Scientist: The target is a bacterial addiction module toxin of the HicA family: MTQLPLLSGREIIKTLARAGYYEVRQRGSHIRLRHKTRRPVTVPNYPTVSRGLLSKILRETEITVAEFADLL

The starting binder is an antibody Fv: VH: QVQLVQSGAEVKKPGASVKVSCKASGYDFTKSRMHWVRQAPGQGLEWMGYIWVVDGDINYHQNFKDRVTMTRDTSISTAYMELSRLRSDDTAVYYCARARYIPGRGLQFEPWGQGTTVTVSS VL: DIVMSQSPSSLSASVGDRVTITCKSSQSVYNINFNVNKLAWYQQKPGKSPKLLIYWASSRASGVPDRFSGSGSGTDFTLTISSLQPEDFATYYCQQYLLQYTFGQGTKLEIK

Predicted starting complex, target first:
């Protein structure tokens, strides 16, 4: 069973930083991240981010589940 | 080219501390994790822990967590491992090794530093 | 801690031989959420740092000859060298990198 973890927005942002993303601005609870070569993404800074939203973030960043697991 | 160059050999007395450096070149130091592994004479490899360079998060093996400190200085692309309260069985070659995610290949542990011999003798 | 046990501790073989080294973990190193075995194999020659051979239990690292192969899952893993070459005489280590990363005690492969 391939189930993504329940993580906070801060944990997701930290993990994406390990992949080379960096924060460029914040609008309310939403944090915009950019990468030198990958697509930008927005992460809500919620205490718990749903698995569905994390899955969408991984799709937008083109980070595989296996890559994300290695960055945790 | 991608290189890890470690500090020179050290001789220490029991009870002392040692701080080994590992200078990285040829890649973006912040996009990696640095691991520390030691090898006692005639023995196998023993993982000590790692540090995420970008944020400073550490993960120490339980056998070392009370005596080891791993740090980095991104301004000079250098990782450090400090081991305190040394004993004779800490005599070993200490290696740094880069871990980096490569798409399609997962986490790759390369390169390794040349090793730093630490001798603890009374 | 996940204990990694290698077998044999040493072996003697001739150039051209097929050798098999096994590695058993005290717990599964399979990550079901990401469908990978977090198991690697390394080669180390005297006075040198280790060199990665195999990752994810069965995938060859870049530049590693195809005579090296890895297999297994869960707790039982095998490194096979299909036709030994003179440069293959070394010590081989398995490593789990699921949790608190640990190495097997090593298998020394010597020329007969």
């Amino acid at each position: 069973m391939t189930q993504l973890p329940l993580l906070s927005g801060r944990e997701i942002i930290k993990t994406l930083a390990r992949a080379g993303y960096y924060e460029v601005r914040q609008r309310g609870s939403h944090i915009r991240l950019r990468h030198k070569t990958r697509r930008p993404v927005t992460v809500p800074n919620y205490p718990t981010v749903s698995r569905g939203l994390l899955s969408k973030i991984l799709r937008e960043t083109e980070i595989t589940v296996a890559e994300f697991a290695d960055l945790l | 080219q991608v290189q890890l160059v470690q500090s020179g050999a050290e001789v220490k007395k029991p009870g002392a501390s040692v701080k080994v450096s590992c200078k990285a070149s040829g890649y973006d130091f912040t996009k990696s994790r640095m691991h520390w592994v030691r090898q006692a004479p005639g023995q196998g490899l023993e993982w000590m822990g790692y540090i995420w360079v970008v944020d400073g998060d550490i993960n120490y093996h339980q056998n070392f967590k009370d005596r080891v400190t791993m740090t980095r200085d991104t301004s000079i692309s250098t990782a450090y491992m400090e081991l305190s309260r040394l004993r004779s069985d800490d005599t070993a070659v200490y290696y740094c090794a880069r871990a980096r995610y490569i798409p399609g290949r997962g986490l790759q542990f390369e390169p390794w530093g040349q090793g730093t011999t630490v001798t603890v003798s009374s | 801690d996940i204990v990694m046990s290698q077998s044999p501790s040493s072996l003697s073989a001739s150039v051209g031989d097929r050798v098999t080294i096994t590695c058993k973990s005290s717990q599964s190193v399979y990550n079901i959420n990401f469908n990978v075995n977090k198991l690697a194999w390394y080669q180390q020659k005297p006075g040198k740092s280790p060199k990665l051979l195999i990752y994810w239990a069965s995938s060859r690292a870049s530049g590693v000859p195809d005579r090296f192969s890895g297999s297994g899952s869960g707790t039982d893993f095998t490194l096979t060298i299909s036709s030994l070459q003179p440069e293959d005489f070394a010590t081989y280590y398995c490593q789990q990198y699921l949790l608190q990363y640990t190495f097997g005690q090593g298998t020394k492969l010597e020329i007969k």

Where do they meet?

Colleague: Binder residues are marked heavy or light, unmarked ones are the target's, and numbering is sequential along each chain. In CDR-H2, heavy D55 and D57 face the target's basic K14 and R18, while heavy W52 lies against R18 and L71. In CDR-H3, heavy Y101 and L107 meet the acidic E67 and D70 respectively. Heavy R33 and light K38 also engage D70, and light F34 covers the nonpolar P5, V65 and A69. All structures and binding effects here are computed predictions, not laboratory measurements.

Scientist: What does heavy D57S/Y101T/L107N do?

Colleague: It is expected to reduce affinity, so the start remains our reference, the best design so far. Serine cannot keep heavy D57's salt bridges to K14 and R18, and the other changes replace the side chains resting on E67 and D70. No reliable complex emerges, and the blame cannot be divided.

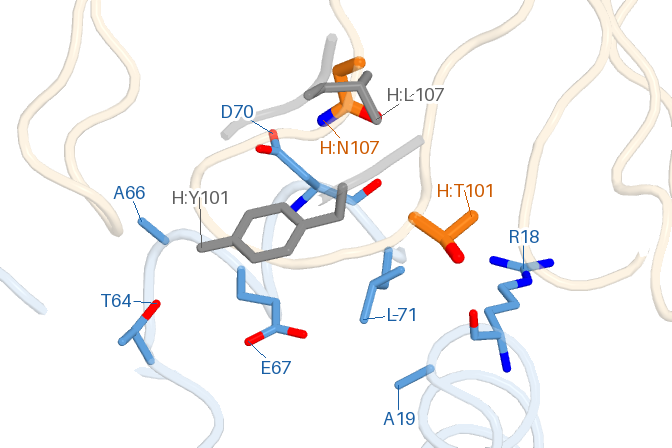
Heavy Y101T/L107N overlaid on the earlier pose near target E67 and D70, with old side chains gray, new ones orange and target residues blue. Dashes in these pictures mark polar contacts in a single prediction; the text goes by what most predictions agree on, which may be fewer bonds.

Scientist: And heavy W52K alone?

Colleague: That is inferior by the score. Tryptophan offers R18 and L71 a broad ring, whereas lysine is narrow and would bring positive charge toward R18. That mismatch is an inference, since the new placement is uncertain.

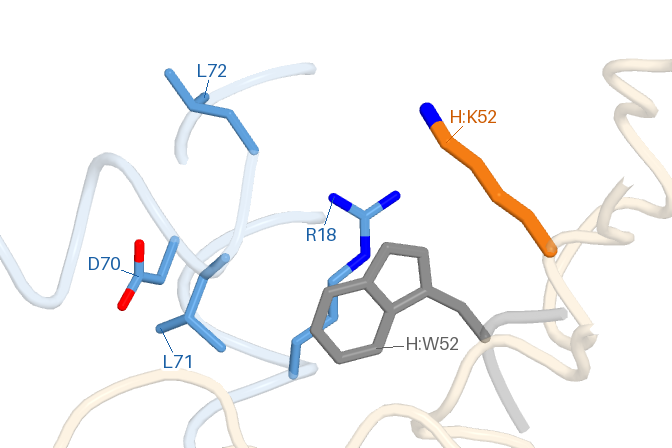
Heavy W52K beside target R18 and L71.

Scientist: What about heavy W52D with light F34M?

Colleague: The pair is expected to reduce affinity. Aspartate might complement R18, but the design gives up aromatic rings over both R18 and the patch around P5 and V65. It has no dependable docking, and either loss could be responsible.

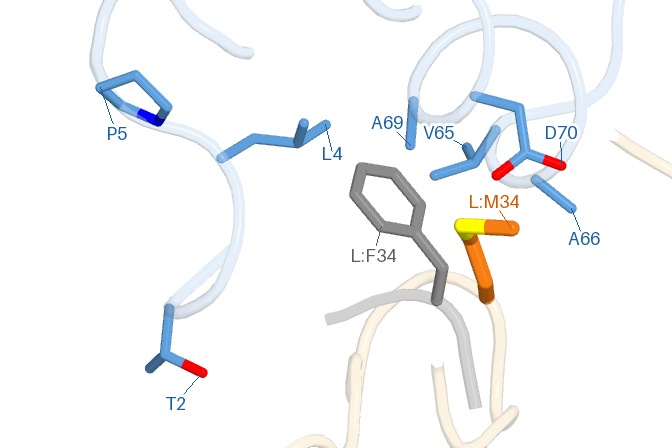
Light F34M near target P5, V65 and A69.

Scientist: How does heavy W52G/Y101W with light N33T fare?

Colleague: By the score it is inferior. Glycine removes the side chain covering R18 and L71, a plausible cost, though the larger ring near E67 could also interfere. Light N33 only grazes the target beforehand, and the new contacts are unresolved.

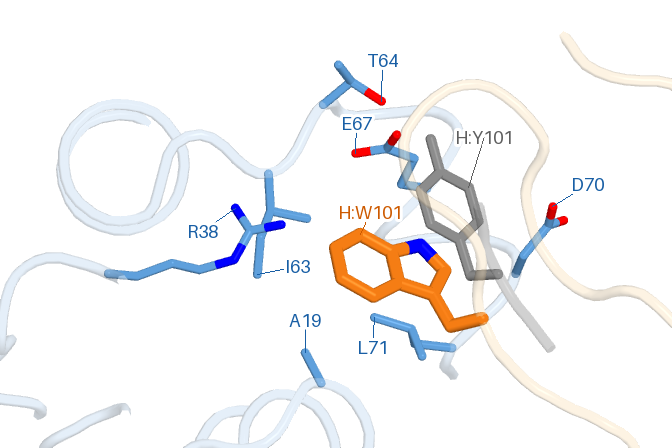
Heavy Y101W near target A19, E67 and L71.

Scientist: Suppose we combine heavy D55G and light N35D.

Colleague: Predicted affinity falls. Glycine gives up heavy D55's salt bridge to R18 and its contact with K14, while light N35, which rests on T2, becomes charged. With no trustworthy structure, I cannot separate the two.

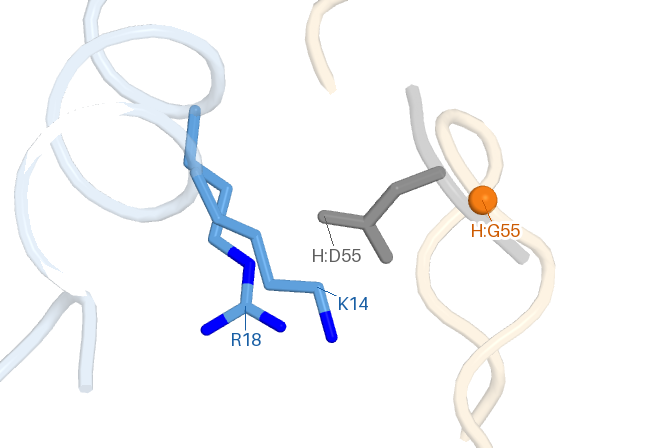
Heavy D55G beside target K14 and R18.

Scientist: What happens with heavy K31Q?

Colleague: It is expected to enhance affinity and becomes the reference. The CDR-H1 lysine has no lasting contact, whereas glutamine settles against G20, although heavy R33 loses its hydrogen bond to the D70 backbone. The new contact may help, as may removing positive charge near a basic helix.

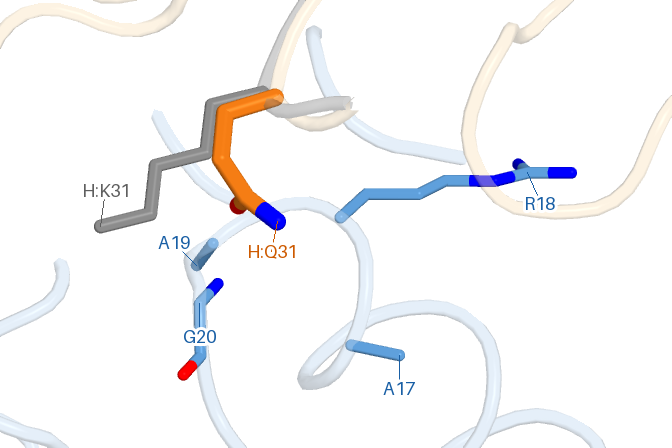
Heavy K31Q near target R18 and G20.

Scientist: From there, what about heavy V54K with light W56I?

Colleague: That design is far inferior by the score. Heavy V54 touches R18, where lysine could be repelled. Light W56, in CDR-L2, spans A66, E67 and D70 and hydrogen-bonds to D70, which an isoleucine side chain cannot do. Both are plausible costs, but the binder's position is unresolved.

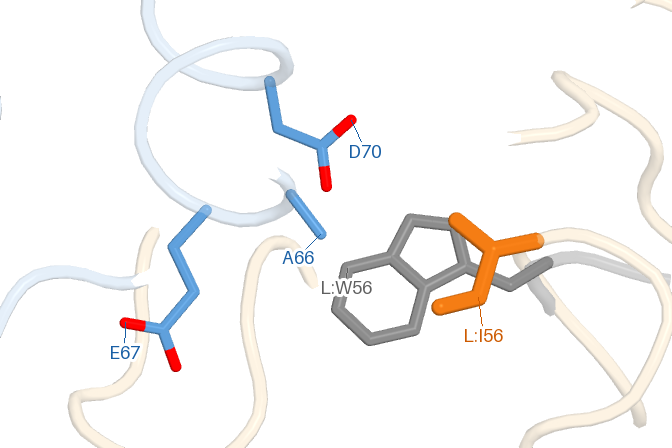
Light W56I beside target A66, E67 and D70.

Scientist: And heavy Y101R/G104L?

Colleague: It is expected to reduce affinity sharply. In the reference, heavy Y101 nestles against A19, E67 and L71 and hydrogen-bonds to E67, as does the heavy G104 backbone. The variant cannot be placed reliably. Perhaps a charge opposite to E67 cannot replace the ring's fit, or leucine disturbs the loop.

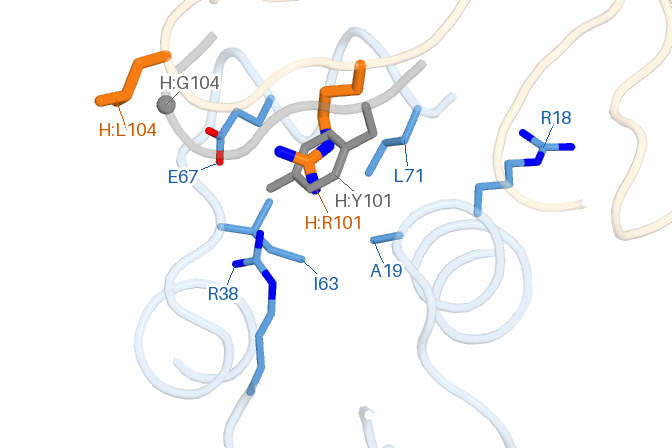
Heavy Y101R/G104L near target A19, E67 and L71.

Scientist: What does heavy Q31Y/G104H give?

Colleague: It is about level by the score, so the reference stays. Tyrosine still touches G20, and histidine keeps the backbone hydrogen bond to E67. A backbone contact can survive a new side chain if the loop holds its shape.

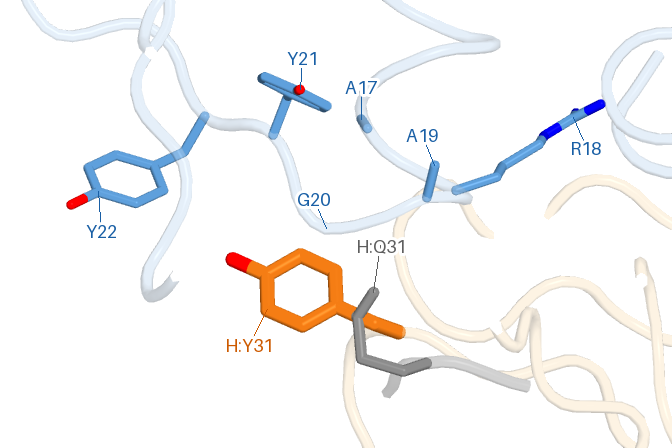
Heavy Q31Y near target G20 and Y21.

Scientist: How about light N33R/Q100S?

Colleague: Expected affinity is essentially unchanged, and neither change is kept. Arginine turns a glancing contact with Q3 into a closer one but approaches the positive R51. Light position 100 has no stable contact either way, and heavy L107 loses its backbone bond to D70. Gains and losses may cancel.

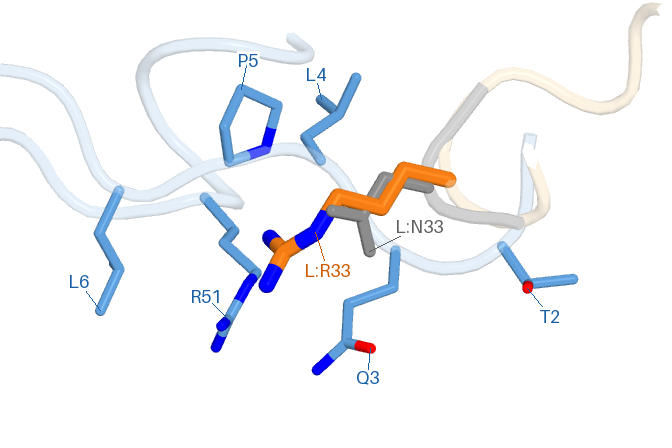
Light N33R near target Q3 and R51.

Scientist: What follows from heavy Q31S/D57W/L107H?

Colleague: A large drop in predicted affinity. Tryptophan removes the charge pairing with K14 and R18, histidine puts a polar ring where leucine meets D70, and serine shortens the side chain at G20. No convincing complex forms to show which matters most.

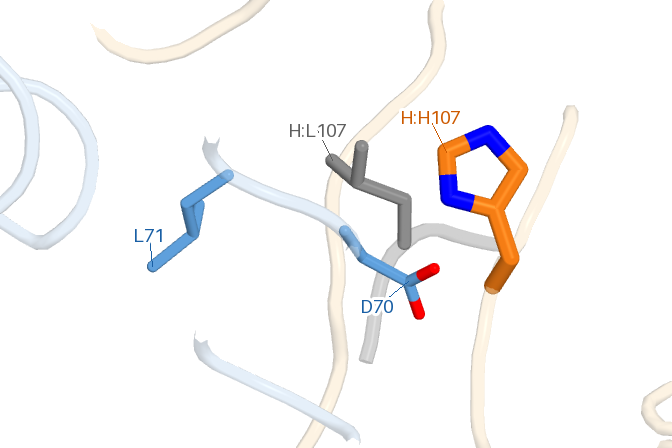
Heavy L107H overlaid on the earlier pose beside target D70 and L71.

Scientist: And light I32F by itself?

Colleague: It is comparable by the score and is not adopted. Isoleucine only skims T2 and Q3, and phenylalanine does likewise while also brushing M1. The larger ring apparently finds little to grip at the target's N-terminus.

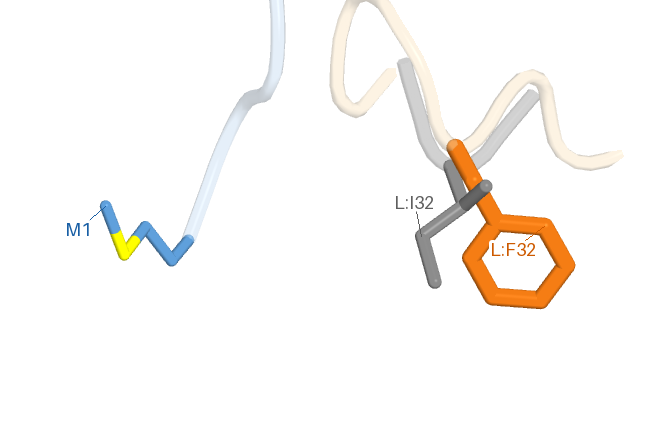
Light I32F beside target M1.

Scientist: What about heavy Y101L/L107N?

Colleague: This is expected to reduce affinity. Leucine at heavy 101 rests on D70, giving up tyrosine's contacts with A19, E67 and L71, and asparagine at heavy 107 scarcely reaches D70. Heavy R105 loses its backbone bond to E67, and light F34 trades P5 and F68 for A66, so the disturbance seems to spread.

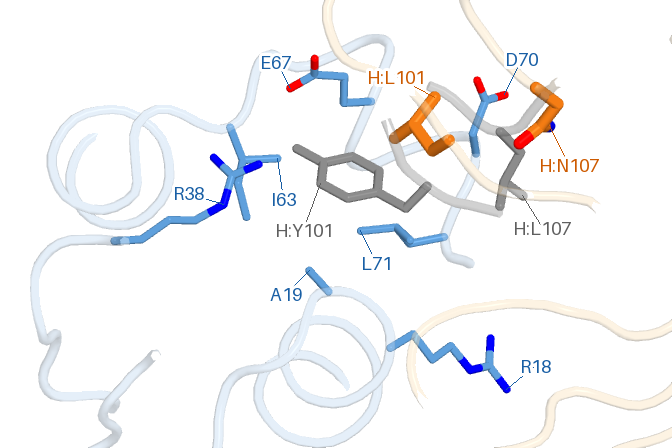
Heavy Y101L/L107N near target E67, D70 and L71.

Scientist: Take heavy Y101K with light N33P/F34L.

Colleague: By the score, it is far inferior. Lysine gains a salt bridge to D70 and proline meets T2 and A66, but leucine touches only A66, where light F34 covers L4, P5, V65, F68, A69 and L72. The binder shifts, and heavy G104, R105 and L107 lose their backbone bonds to the target. The new salt bridge apparently cannot compensate.

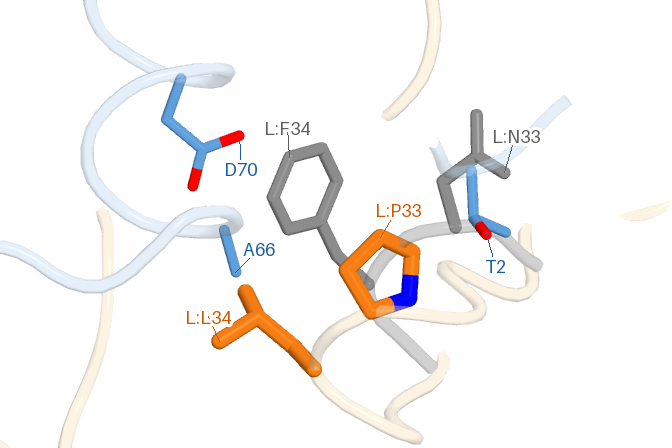
Light N33P/F34L near target T2, A66 and D70, with the old binder overlaid on the new pose.

Scientist: How does heavy W52F/I58T/G104S compare?

Colleague: It is expected to reduce affinity greatly. Phenylalanine still meets R18 and L71, and heavy position 58 makes no lasting contact in either form. However, heavy positions 104 and 105 lose their backbone bonds to E67, and heavy Y101 leaves A19 and L71, even as heavy R33 regains D70. CDR-H3 seems to loosen, but histidine is tolerated at heavy 104, so losing glycine is not a sufficient explanation.

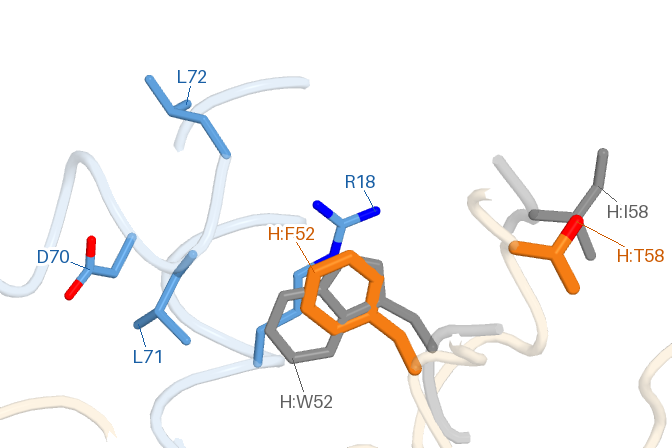
Heavy W52F/I58T with target R18 and L71.

Scientist: What does heavy D55T do alone?

Colleague: The design is far inferior by the score. Aspartate lies against K14 and forms a salt bridge with R18, and with neutral, branched threonine the docking becomes uncertain. This isolates the position and suggests that its negative charge matters, consistent with the design containing heavy D55G.

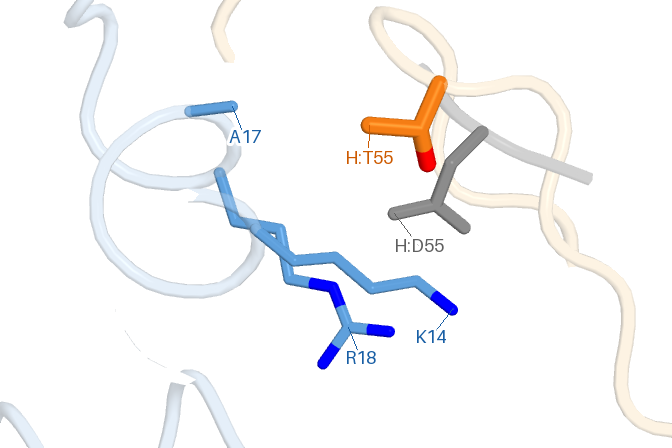
Heavy D55T beside target K14, A17 and R18.

Scientist: And heavy F109T with light N33R?

Colleague: Together they are expected to enhance affinity, and both enter the reference. Where asparagine only grazes the target, light R33 makes a backbone-to-backbone hydrogen bond with Q3 and leans on P5, though light V36 loses A66. Heavy 109 has no persistent contact before or after. Since light N33R brings no gain alongside light Q100S, its partner seems to matter, for reasons the contacts leave unclear.

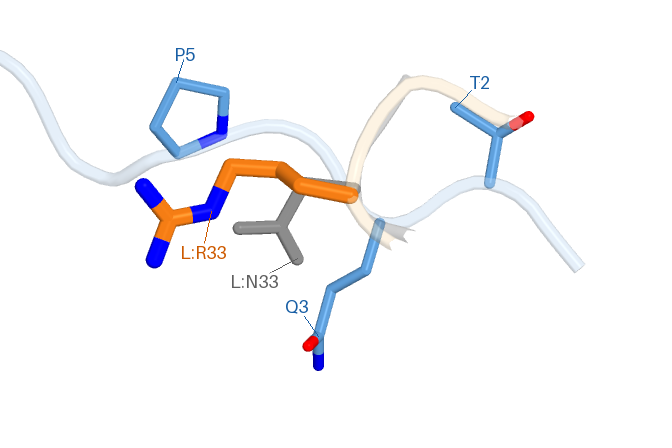
Light N33R beside target T2, Q3 and P5.

Scientist: What about heavy V54I/R105K with light L99N?

Colleague: It is superior by the score, and all three changes carry forward. Heavy I54 touches A17 where valine touches R18. Heavy K105 gives up the backbone bond to E67 and only brushes E67 and D70, while light 99 still has no stable contact. Elsewhere, light F34 gains L4 and light V36 recovers A66. Closer packing may explain the gain, but no single change earns the credit.

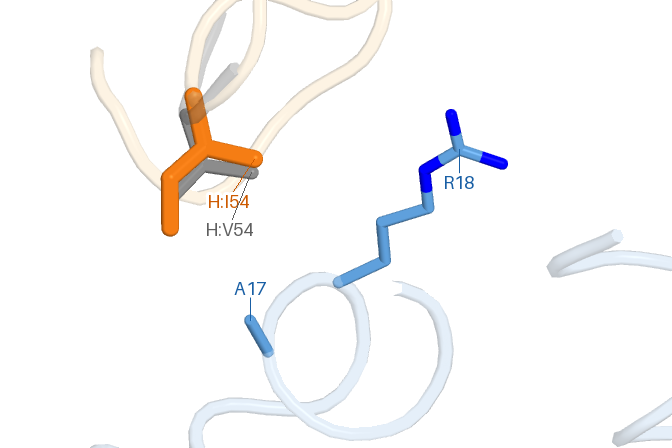
Heavy V54I beside target A17 and R18.

Scientist: Which design is best overall?

Colleague: That one, which is far superior to the start by the score and has a confidently predicted interface. It carries heavy K31Q/V54I/R105K/F109T and light N33R/L99N: VH: QVQLVQSGAEVKKPGASVKVSCKASGYDFTQSRMHWVRQAPGQGLEWMGYIWVIDGDINYHQNFKDRVTMTRDTSISTAYMELSRLRSDDTAVYYCARARYIPGKGLQTEPWGQGTTVTVSS VL: DIVMSQSPSSLSASVGDRVTITCKSSQSVYNIRFNVNKLAWYQQKPGKSPKLLIYWASSRASGVPDRFSGSGSGTDFTLTISSLQPEDFATYYCQQYLNQYTFGQGTKLEIK

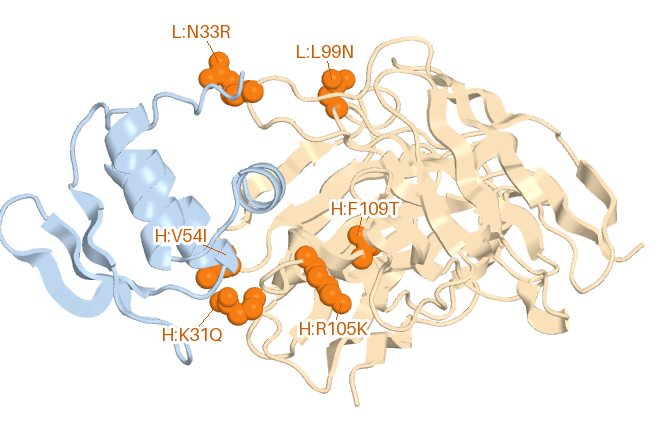
The whole final complex, with the target pale blue, the binder pale orange and side chains that differ from the start as orange spheres.

Scientist: So what does this target want from a binder?

Colleague: The predictions favor acidic side chains at heavy 55 and 57, facing K14 and R18, and tryptophan at heavy 52, across R18 and L71. Single changes support heavy 52 and 55 most directly. Combined changes also point to tyrosine at heavy 101, which both fills space and hydrogen-bonds to E67, and phenylalanine at light 34, over the nonpolar patch around P5 and V65. The best model holds D70 with heavy R33, heavy L107, light K38 and light W56, and reaches E67 through the heavy G104 backbone as well.

The edges allow more variety: neutral glutamine or tyrosine at heavy 31, valine or isoleucine at heavy 54, and arginine at light 33 in a suitable context. The predictions argue against lysine near R18, removing the CDR-H2 acids, trading the central aromatic rings for small or charged side chains, and combinations that loosen CDR-H3 from E67 and D70.